Q: What are the two chains?
A: The target is the antitoxin component of a toxin-antitoxin system from Eubacteriales, a ribbon-helix-helix domain protein; the sequence may be only one domain of it.
Target: MSTLTVSKERLNFTVDLLITMVVEELAKETGKDYKEVLMDFLTSKTGKALYDDSNGLWHNGPSYIADMYIDEKNHLQK
The binder is a nanobody of 117 residues, numbered straight along the chain rather than by an antibody scheme.
Starting binder: QVQLVESGGGLVQAGDSLRLSCAASGRTFSILLAGWFRQAPGKERERVASIWVEIGLPDYADSVKGRFTISRDNAKRTLYLQMNTLKPEDTAVYYCAALVSGQSLYWGQGTQVTVSS

Computed backbone of the complex, before any changes:
């Protein structure tokens, strides 16, 4: 068993906590229902990228991640 | 403020089942993410199971998949952990944790689960 397996369990929980902070921020800013924002975020490219251990994205704060998500959504709506 | 109180721990034999409960009390708005953690002597606290409370989406540590089930009763503001096919290596103090909207992550005091062979 590699250290990646142990790190992945801790990464996943850390990412879960970060996501709650991001989604709460997005819901406040947009006025949208938390449940809707959470489901949209979890299926977004930004949300999925947080679980990718190789990119280090989870080291960033909630506002940085929220901005990434908003940018992603703006490009999709164009 | 939120207080979390675990119950349901005890001494059981390998192969037995236990159901842990975690009741939330105090003034709360909503719980976003909740989970169960455990800490065995000399080891770090580790996640056992978590759940996105509003959408009911659970996740489990590999060591407990298929044996443990996390659930909640929002009306009673209670989180459950059903532990089936218990093994001696499941022996630990079990803690519940909850992330409350607009607030911090809260921890319970823990309940002891001891599984003898």
């Amino acid at each position: 068993m590699s250290t990646l397996t142990v790190s992945k369990e801790r990464l996943n929980f850390t990412v879960d906590l970060l996501i709650t902070m991001v989604v709460e921020e997005l819901a406040k800013e947009t006025g949208k229902d938390y449940k809707e924002v959470l489901m949209d975020f979890l299926t977004s490219k930004t949300g999925k990228a947080l679980y990718d251990d190789s990119n280090g994205l989870w080291h960033n704060g909630p506002s940085y991640i929220a901005d990434m998500y908003i940018d992603e959504k703006n490009h999709l709506q164009k | 403020q939120v207080q979390l109180v675990e119950s349901g721990g005890g001494l059981v034999q390998a192969g037995d089942s236990l159901r842990l409960s975690c009741a939330a009390s105090g003034r709360t708005f909503s719980i976003l993410l909740a989970g169960w953690f455990r800490q065995a002597p000399g080891k770090e606290r580790e996640r056992v199971a978590s759940i996105w409370v509003e959408i009911g989406l659970p996740d489990y540590a590999d060591s407990v998949k298929g044996r443990f089930t996390i659930s909640r009763d929002n009306a009673k503001r209670t989180l459950y952990l059903q532990m089936n096919t218990l093994k001696p290596e499941d022996t630990a103090v079990y803690y519940c944790a909850a992330l409350v909207s607009g607030q911090s992550l809260y921890w319970g005091q823990g309940t002891q689960v001891t599984v003898s062979s």

Q: Where on the target is the site?
A: On its helices. The residues involved run from K8, E9, N12, F13, D16, L17, I19 and T20 through M21 and E24 to Y34, K35, L38, M39, L42 and Y51. That surface mixes greasy side chains with charged ones. The starting binder has no confidently modelled placement there, so its own contacts are unknown.

Q: How far can the answers be trusted?
A: The structures are computed, and every statement about binding is a prediction drawn from them, not a measurement. Each step tries one or more mutations on the incumbent, the best design so far.

Q: The first step is V100A, in CDR3. With no reliable placement, nobody can say what V100 touches. Rate V100A: helps, hurts, or neutral?
A: Neutral, by prediction, so the starting binder remains the incumbent. In the new model A100 makes no lasting contact with the target. Trimming a side chain that may not reach the target would plausibly change little.

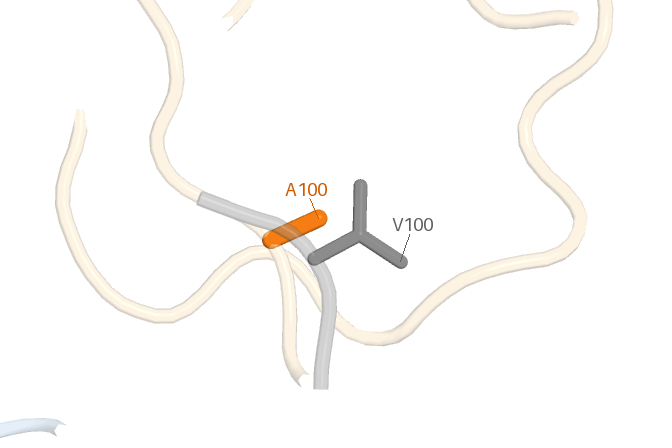
V100A in close-up, with the old side chain gray and the new one orange; target residues would be blue, but none is close enough to be drawn. In every panel, a dashed line is a polar contact in that particular model; the discussion ignores those that don't recur across predictions.

Q: Next is I55D+L99Y, one mutation in CDR2 and one in CDR3, the old contacts again unknown. Would one anticipate the variant to bind the target less well than the incumbent?
A: Yes, the prediction is for weaker binding, and the incumbent stays. The variant has no reliable placement either, so contacts can't explain the drop. I55D puts a negative charge where a greasy side chain was, and L99Y adds a bulky ring, but the two can't be separated here.

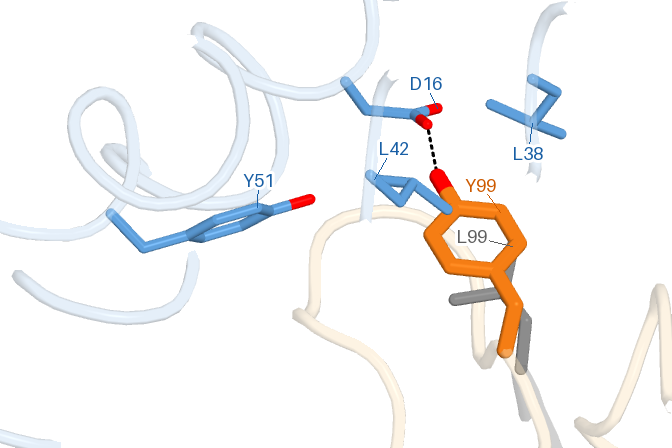
L99Y in close-up, the old binder laid onto the new pose, with target residues D16, L38, L42 and Y51.

Q: S50G removes a small polar side chain in CDR2. What S50 touches is unknown. Does the S50G variant bind the target more tightly than the incumbent does?
A: No, just as tightly, as far as the prediction can tell. The incumbent stays. G50 can't be placed with confidence, so the result says little about what a serine does here once the binder is properly seated.

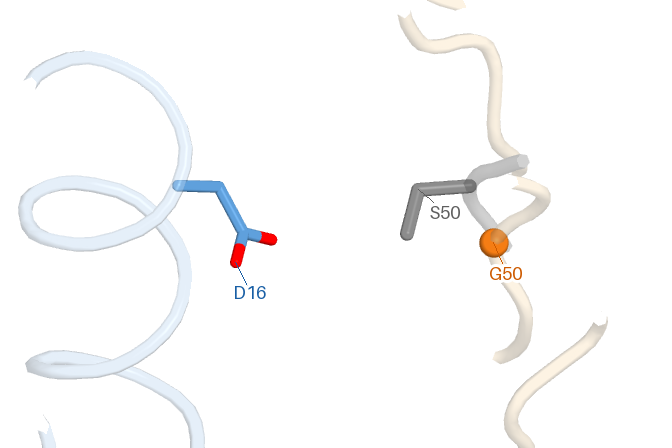
S50G in close-up, with target residue D16.

Q: Now W52F+Q103G. The first swaps one aromatic for a smaller one in CDR2; the second strips a CDR3 side chain down to glycine. Neither old residue has known contacts. What's the pair likely to do to binding?
A: Likely enhance it, by a large margin, and the pair becomes the incumbent. The model now settles on a confident placement. F52 lies against D16, I19, L38 and L42, while G103 only brushes E24. A greasy ring suits the nonpolar I19, L38 and L42, which may be part of the gain, though the step doesn't separate the two mutations.

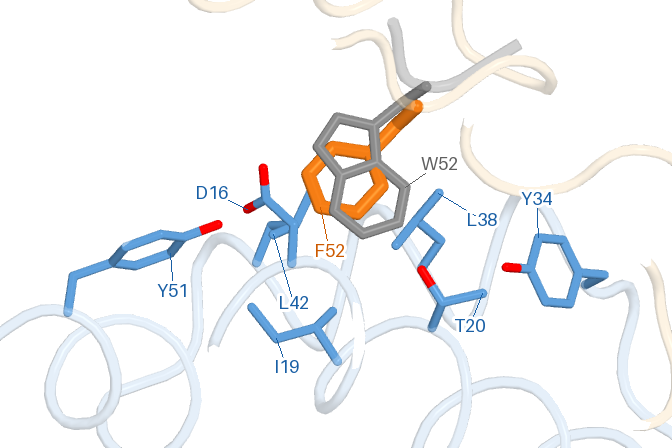
W52F in close-up, with target residues D16, I19, T20, Y34, L38, L42 and Y51.

Q: The next step is F52R+L99V+G102Q. F52 has the contacts just described, L99 in CDR3 rests on L17 and T20, and G102 hydrogen-bonds E24 through its backbone. Would these mutations make the binder better?
A: Probably not; it looks much worse, and the incumbent stays. R52 gains a salt bridge with D16, a hydrogen bond to that residue's backbone and another to T20, and still touches I19 and L38, but it loses L42. V99 keeps only L17, and Q102 keeps the backbone bond. Elsewhere, R47 reaches E9 and D62 pairs with K8, while L33 loses L17, S50 loses its hydrogen bond to D16 and E54 loses K35. A charged side chain probably fits the greasy patch poorly, but three mutations share the blame.

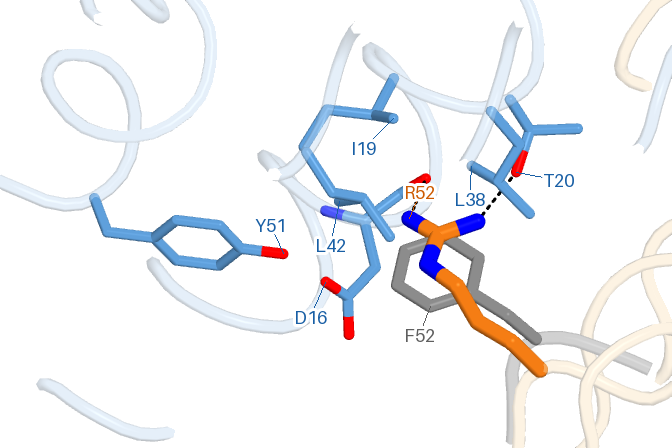
F52R in close-up, with target residues D16, I19, T20, L38, L42 and Y51.

Q: L33M+L105I changes two leucines. L33, in CDR1, sits against D16 and L17; L105, in CDR3, sits against F13. In the computational model, does the pair tighten or loosen the complex with the target?
A: It loosens the complex, and by a lot, so the incumbent stays. The confident placement disappears, leaving no new contacts to read. Both replacements are still greasy, so shape may matter as much as polarity, but the step can't say which mutation does the harm.

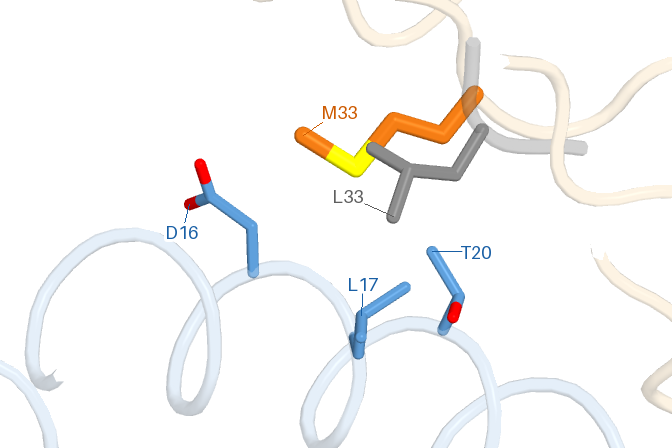
L33M in close-up, with target residues D16, L17 and T20.

Q: E54N+I55T makes two neighbours in CDR2 smaller or more polar. E54 lies along Y34 and K35, and I55 packs against K35, L38 and M39. Rate the pair: helps, hurts, or neutral?
A: Hurts, badly, by prediction. The incumbent stays, and the variant has no reliable placement. I55T puts a smaller, more polar side chain against L38 and M39, a plausible loss, though E54N changes at the same time.

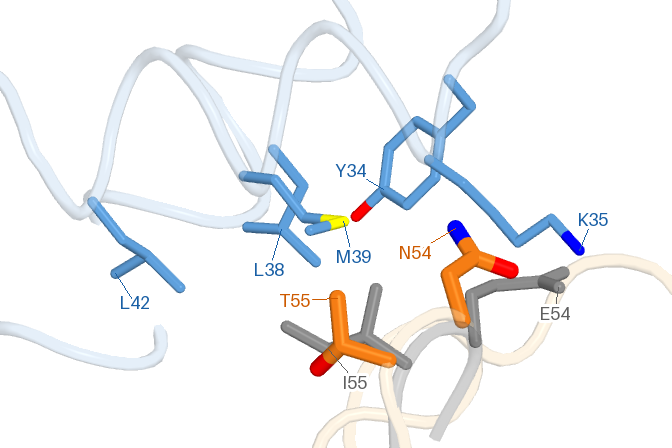
E54N and I55T in close-up, the variant laid onto the earlier design's pose, with target residues Y34, K35, L38, M39 and L42.

Q: P58A is a single mutation late in CDR2, where P58 has no lasting contact with the target. Would one anticipate the P58A variant to bind the target less well than the incumbent?
A: No; the prediction is for better binding, a plain gain, and P58A joins the incumbent. Yet A58 has no lasting contact with the target either. The contacts don't explain the improvement.

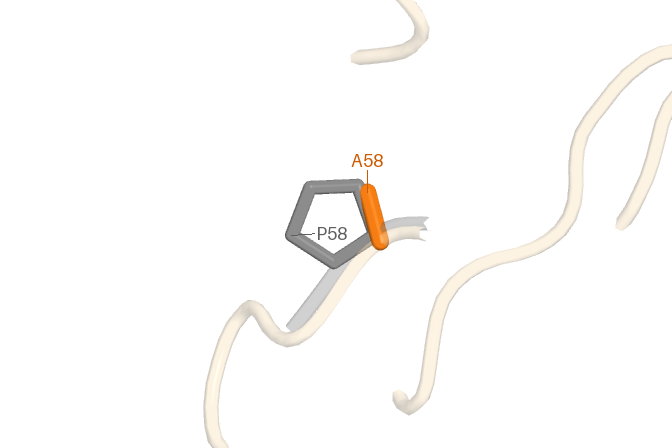
P58A in close-up, the old binder laid onto the new pose, with no target residue close enough to be drawn.

Q: L33I+L57M comes next. L33 now touches F13, D16 and L17, and L57 in CDR2 just grazes L42. Does the variant bind the target more tightly than the incumbent does?
A: No, far less tightly, according to the prediction, and the incumbent stays. The placement is no longer confident. Isoleucine is as greasy as leucine but branches differently, so a shape mismatch at 33 is possible; L57M may contribute as well.

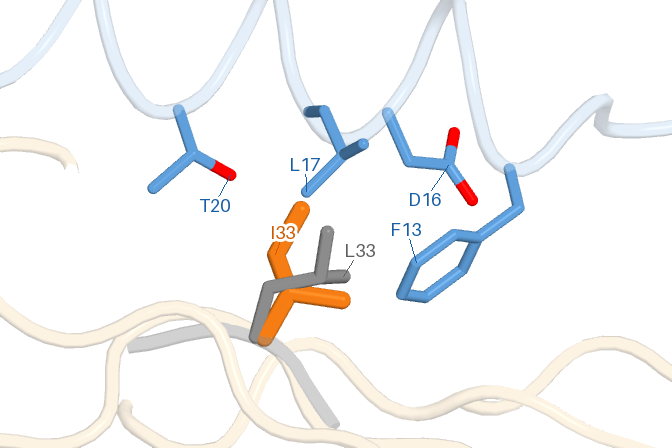
L33I in close-up, the variant laid onto the earlier design's pose, with target residues F13, D16, L17 and T20.

Q: F52R returns with new partners in F52R+I55V+D59V. F52 covers D16, I19, L38 and L42; I55 covers K35, L38 and M39; D59, also in CDR2, has no lasting contact. What's this likely to do to binding?
A: Likely diminish it, by a large margin. The incumbent stays. R52 again forms a salt bridge with D16 and hydrogen bonds to that residue's backbone and to T20, and again loses L42. V55 keeps all three of the old contacts, V59 picks up L11, and R47 forms a salt bridge with D16. The added polar contacts apparently don't make up for the lost aromatic ring, though the mutations aren't separated.

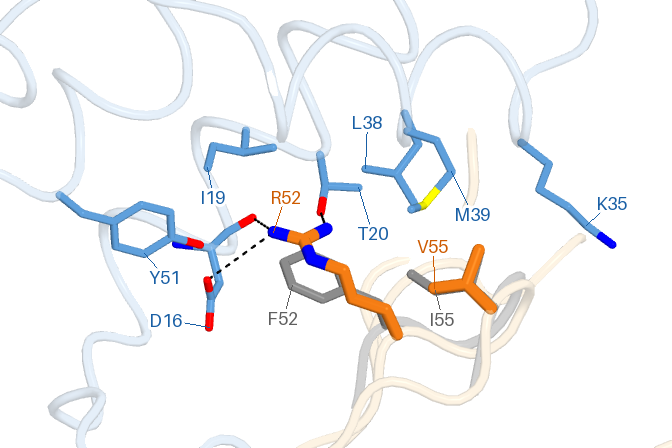
F52R and I55V in close-up, with target residues D16, I19, T20, K35, L38, M39 and Y51.

Q: E54L+V100A replaces a charged CDR2 residue with a greasy one and repeats the CDR3 trim. E54 now rests on Y34 alone, and V100 touches nothing steadily. Would the pair make the binder better?
A: Probably not; it looks unchanged, and the incumbent stays. L54 covers both Y34 and K35, A100 still touches nothing steadily, and S101 gains a hydrogen bond to E24. Position 54 seems not to need its charge, since leucine can lie along Y34 just as well.

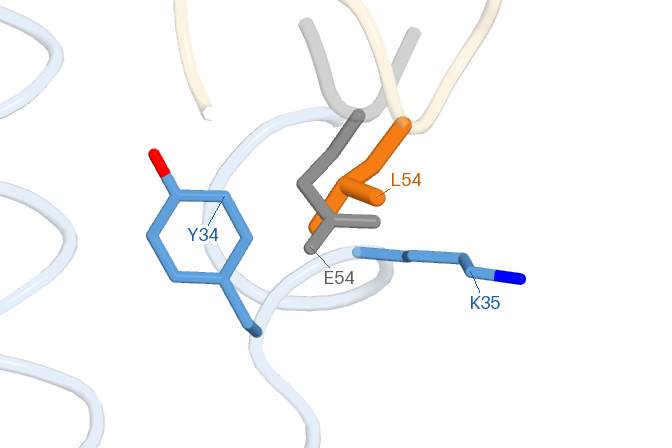
E54L in close-up, with target residues Y34 and K35.

Q: I55Y stands alone, putting a large aromatic where I55 packs against K35, L38 and M39. In the computational model, does I55Y tighten or loosen the complex with the target?
A: It loosens the complex, by a large margin, and the incumbent stays. Y55 touches the same three residues, so the contacts don't explain the loss. Tyrosine is bulkier than isoleucine and carries a polar hydroxyl, and either could cost something the contacts don't show.

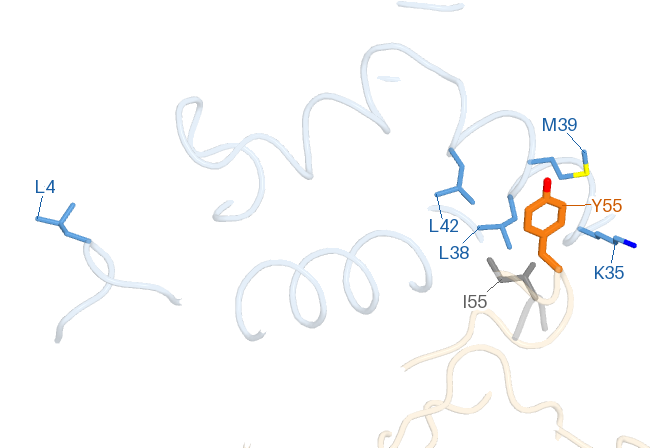
I55Y in close-up, with target residues L4, K35, L38, M39 and L42.

Q: I55V+G103S makes two small changes. I55 has the same three contacts, and G103 in CDR3 just brushes E24. Rate the pair: helps, hurts, or neutral?
A: Hurts, by prediction: a plain loss, and the incumbent stays. V55 keeps K35, L38 and M39, S103 brushes M21 as well as E24, and L57 gains M39. More contacts come with a worse prediction. Valine is smaller than isoleucine and may fill the space less well, but G103S could be responsible instead.

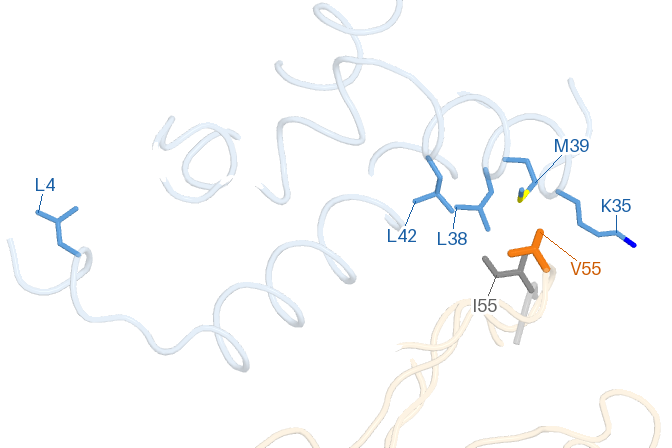
I55V in close-up, with target residues L4, K35, L38, M39 and L42.

Q: E54Y, on its own, puts an aromatic where E54 rests on Y34. Would one anticipate the E54Y variant to bind the target less well than the incumbent?
A: No, the prediction is for comparable binding, and the incumbent stays. Y54 rests on Y34 just as E54 does. The unchanged contact fits the unchanged prediction, and this spot again looks tolerant.

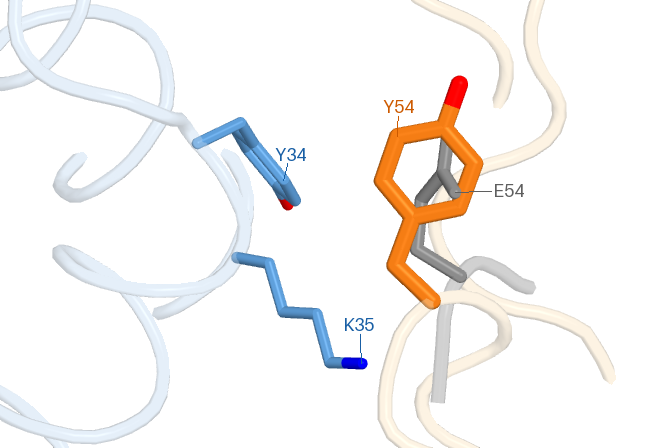
E54Y in close-up, with target residues Y34 and K35.

Q: L33F, also alone, enlarges the CDR1 residue that sits against F13, D16 and L17. Does the L33F variant bind the target more tightly than the incumbent does?
A: No, just as tightly, the model suggests. The incumbent stays. F33 keeps all three contacts and adds T20. The ring is greasy like leucine, which probably lets it stand in, but the extra contact brings no predicted gain.

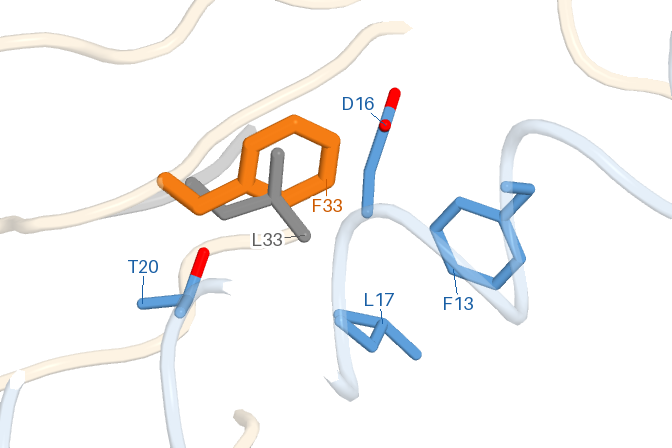
L33F in close-up, with target residues F13, D16, L17 and T20.

Q: G35V+F52T+D59W is a larger rearrangement. G35 in CDR1 and D59 have no lasting contact, while F52 covers D16, I19, L38 and L42. What's it likely to do to binding?
A: Likely diminish it, severely, so the incumbent stays. The binder sits differently. W59 takes over D16, I19, T20, L38 and L42 and hydrogen-bonds Y51, T52 touches only T20, and V35 meets F13. An aromatic still covers the greasy patch, but from another position, and the new arrangement is evidently no substitute in the prediction.

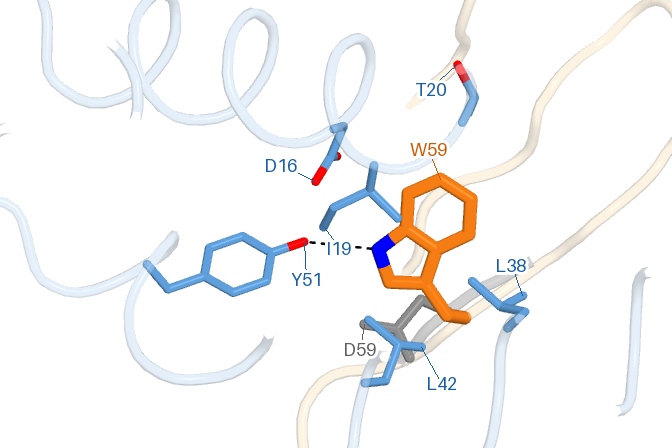
D59W in close-up, the old binder laid onto the new pose, with target residues D16, I19, T20, L38, L42 and Y51.

Q: F29S+E54L+L99V touches three loops. F29 in CDR1 has no lasting contact, E54 rests on Y34, and L99 in CDR3 sits on L17 and T20. Would these mutations make the binder better?
A: Probably, yes: a plain gain, and all three join the incumbent. S29 still touches nothing steadily. L54 covers Y34 and K35, V99 trades T20 for F13 while keeping L17, F52 adds T20, and S101 hydrogen-bonds E24. The L54 and S101 changes also appeared with E54L+V100A, which was only level, so they may not suffice alone. Which mutation matters most is unresolved.

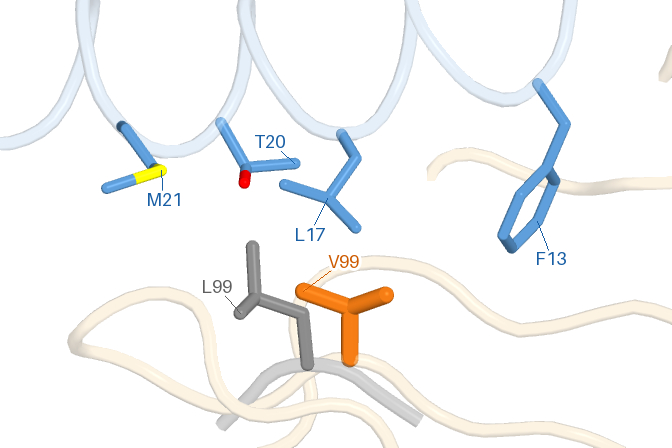
L99V in close-up, with target residues F13, L17, T20 and M21.

Q: F52N is a single mutation in CDR2. F52 now covers D16, I19, T20, L38 and L42. In the computational model, does F52N tighten or loosen the complex with the target?
A: It loosens the complex, by a large margin, and the incumbent stays. The confident placement is lost. Asparagine is small and polar, so it probably can't replace the ring against I19, L38 and L42.

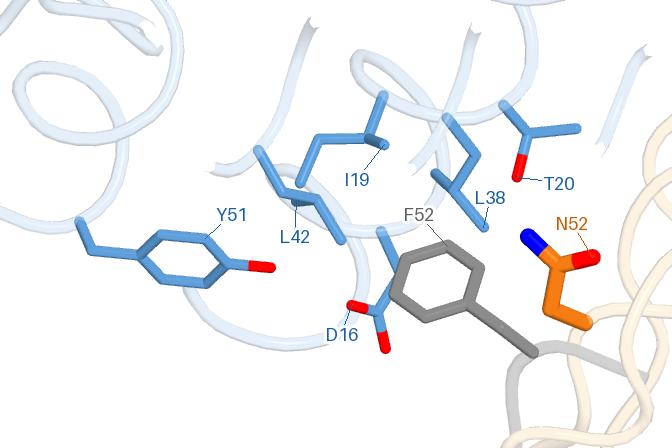
F52N in close-up, with target residues D16, I19, T20, L38, L42 and Y51.

Q: Which design ends up best?
A: The one carrying F29S, W52F, E54L, P58A, L99V and Q103G. It is predicted to bind far better than the starting binder, with a confidently modelled interface.
Best design: QVQLVESGGGLVQAGDSLRLSCAASGRTSSILLAGWFRQAPGKERERVASIFVLIGLADYADSVKGRFTISRDNAKRTLYLQMNTLKPEDTAVYYCAAVVSGGSLYWGQGTQVTVSS

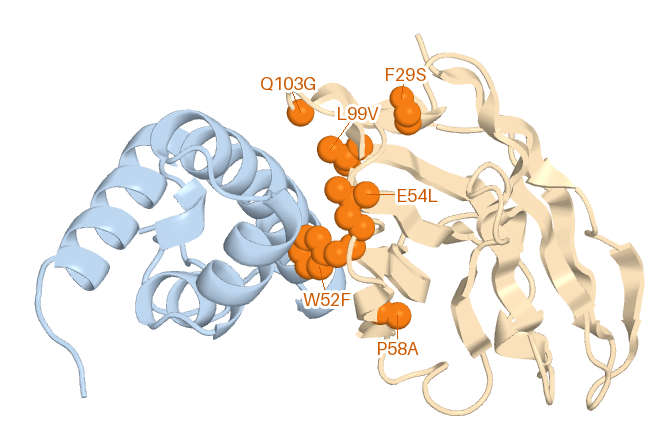
The whole final complex, target pale blue and binder pale orange, with the side chains that differ from the start as orange spheres.

Q: What does this target want from a binder?
A: Above all, the predictions favor phenylalanine at 52, over D16, I19, T20, L38 and L42. Asparagine alone is predicted to be much worse there, and arginine and threonine appear only in losing combinations. A salt bridge with D16 doesn't rescue arginine.

At 55, they favor isoleucine against K35, L38 and M39. Tyrosine alone is predicted to be much worse; valine, threonine and aspartate also lose, but always with other mutations. At 33, leucine or phenylalanine suits F13, D16, L17 and T20, while methionine and isoleucine are doubtful, having been tried only in company.

Position 54 is more forgiving: glutamate, leucine and tyrosine can all rest on Y34, though asparagine sits in a losing pair. At 99, valine belongs to both a winning and a losing set, so its own effect is open.

Around this greasy core, the final model has polar links: R47 with E9, D62 with K8, S50 with D16, and S101 and the backbone of G102 with E24. They look worth keeping, but no step tests them cleanly. P58A is predicted to help without touching the target, a reminder that contacts aren't the whole story. What to avoid, on these predictions, is putting polar or charged side chains at 52, or counting new contacts as proof of a better design.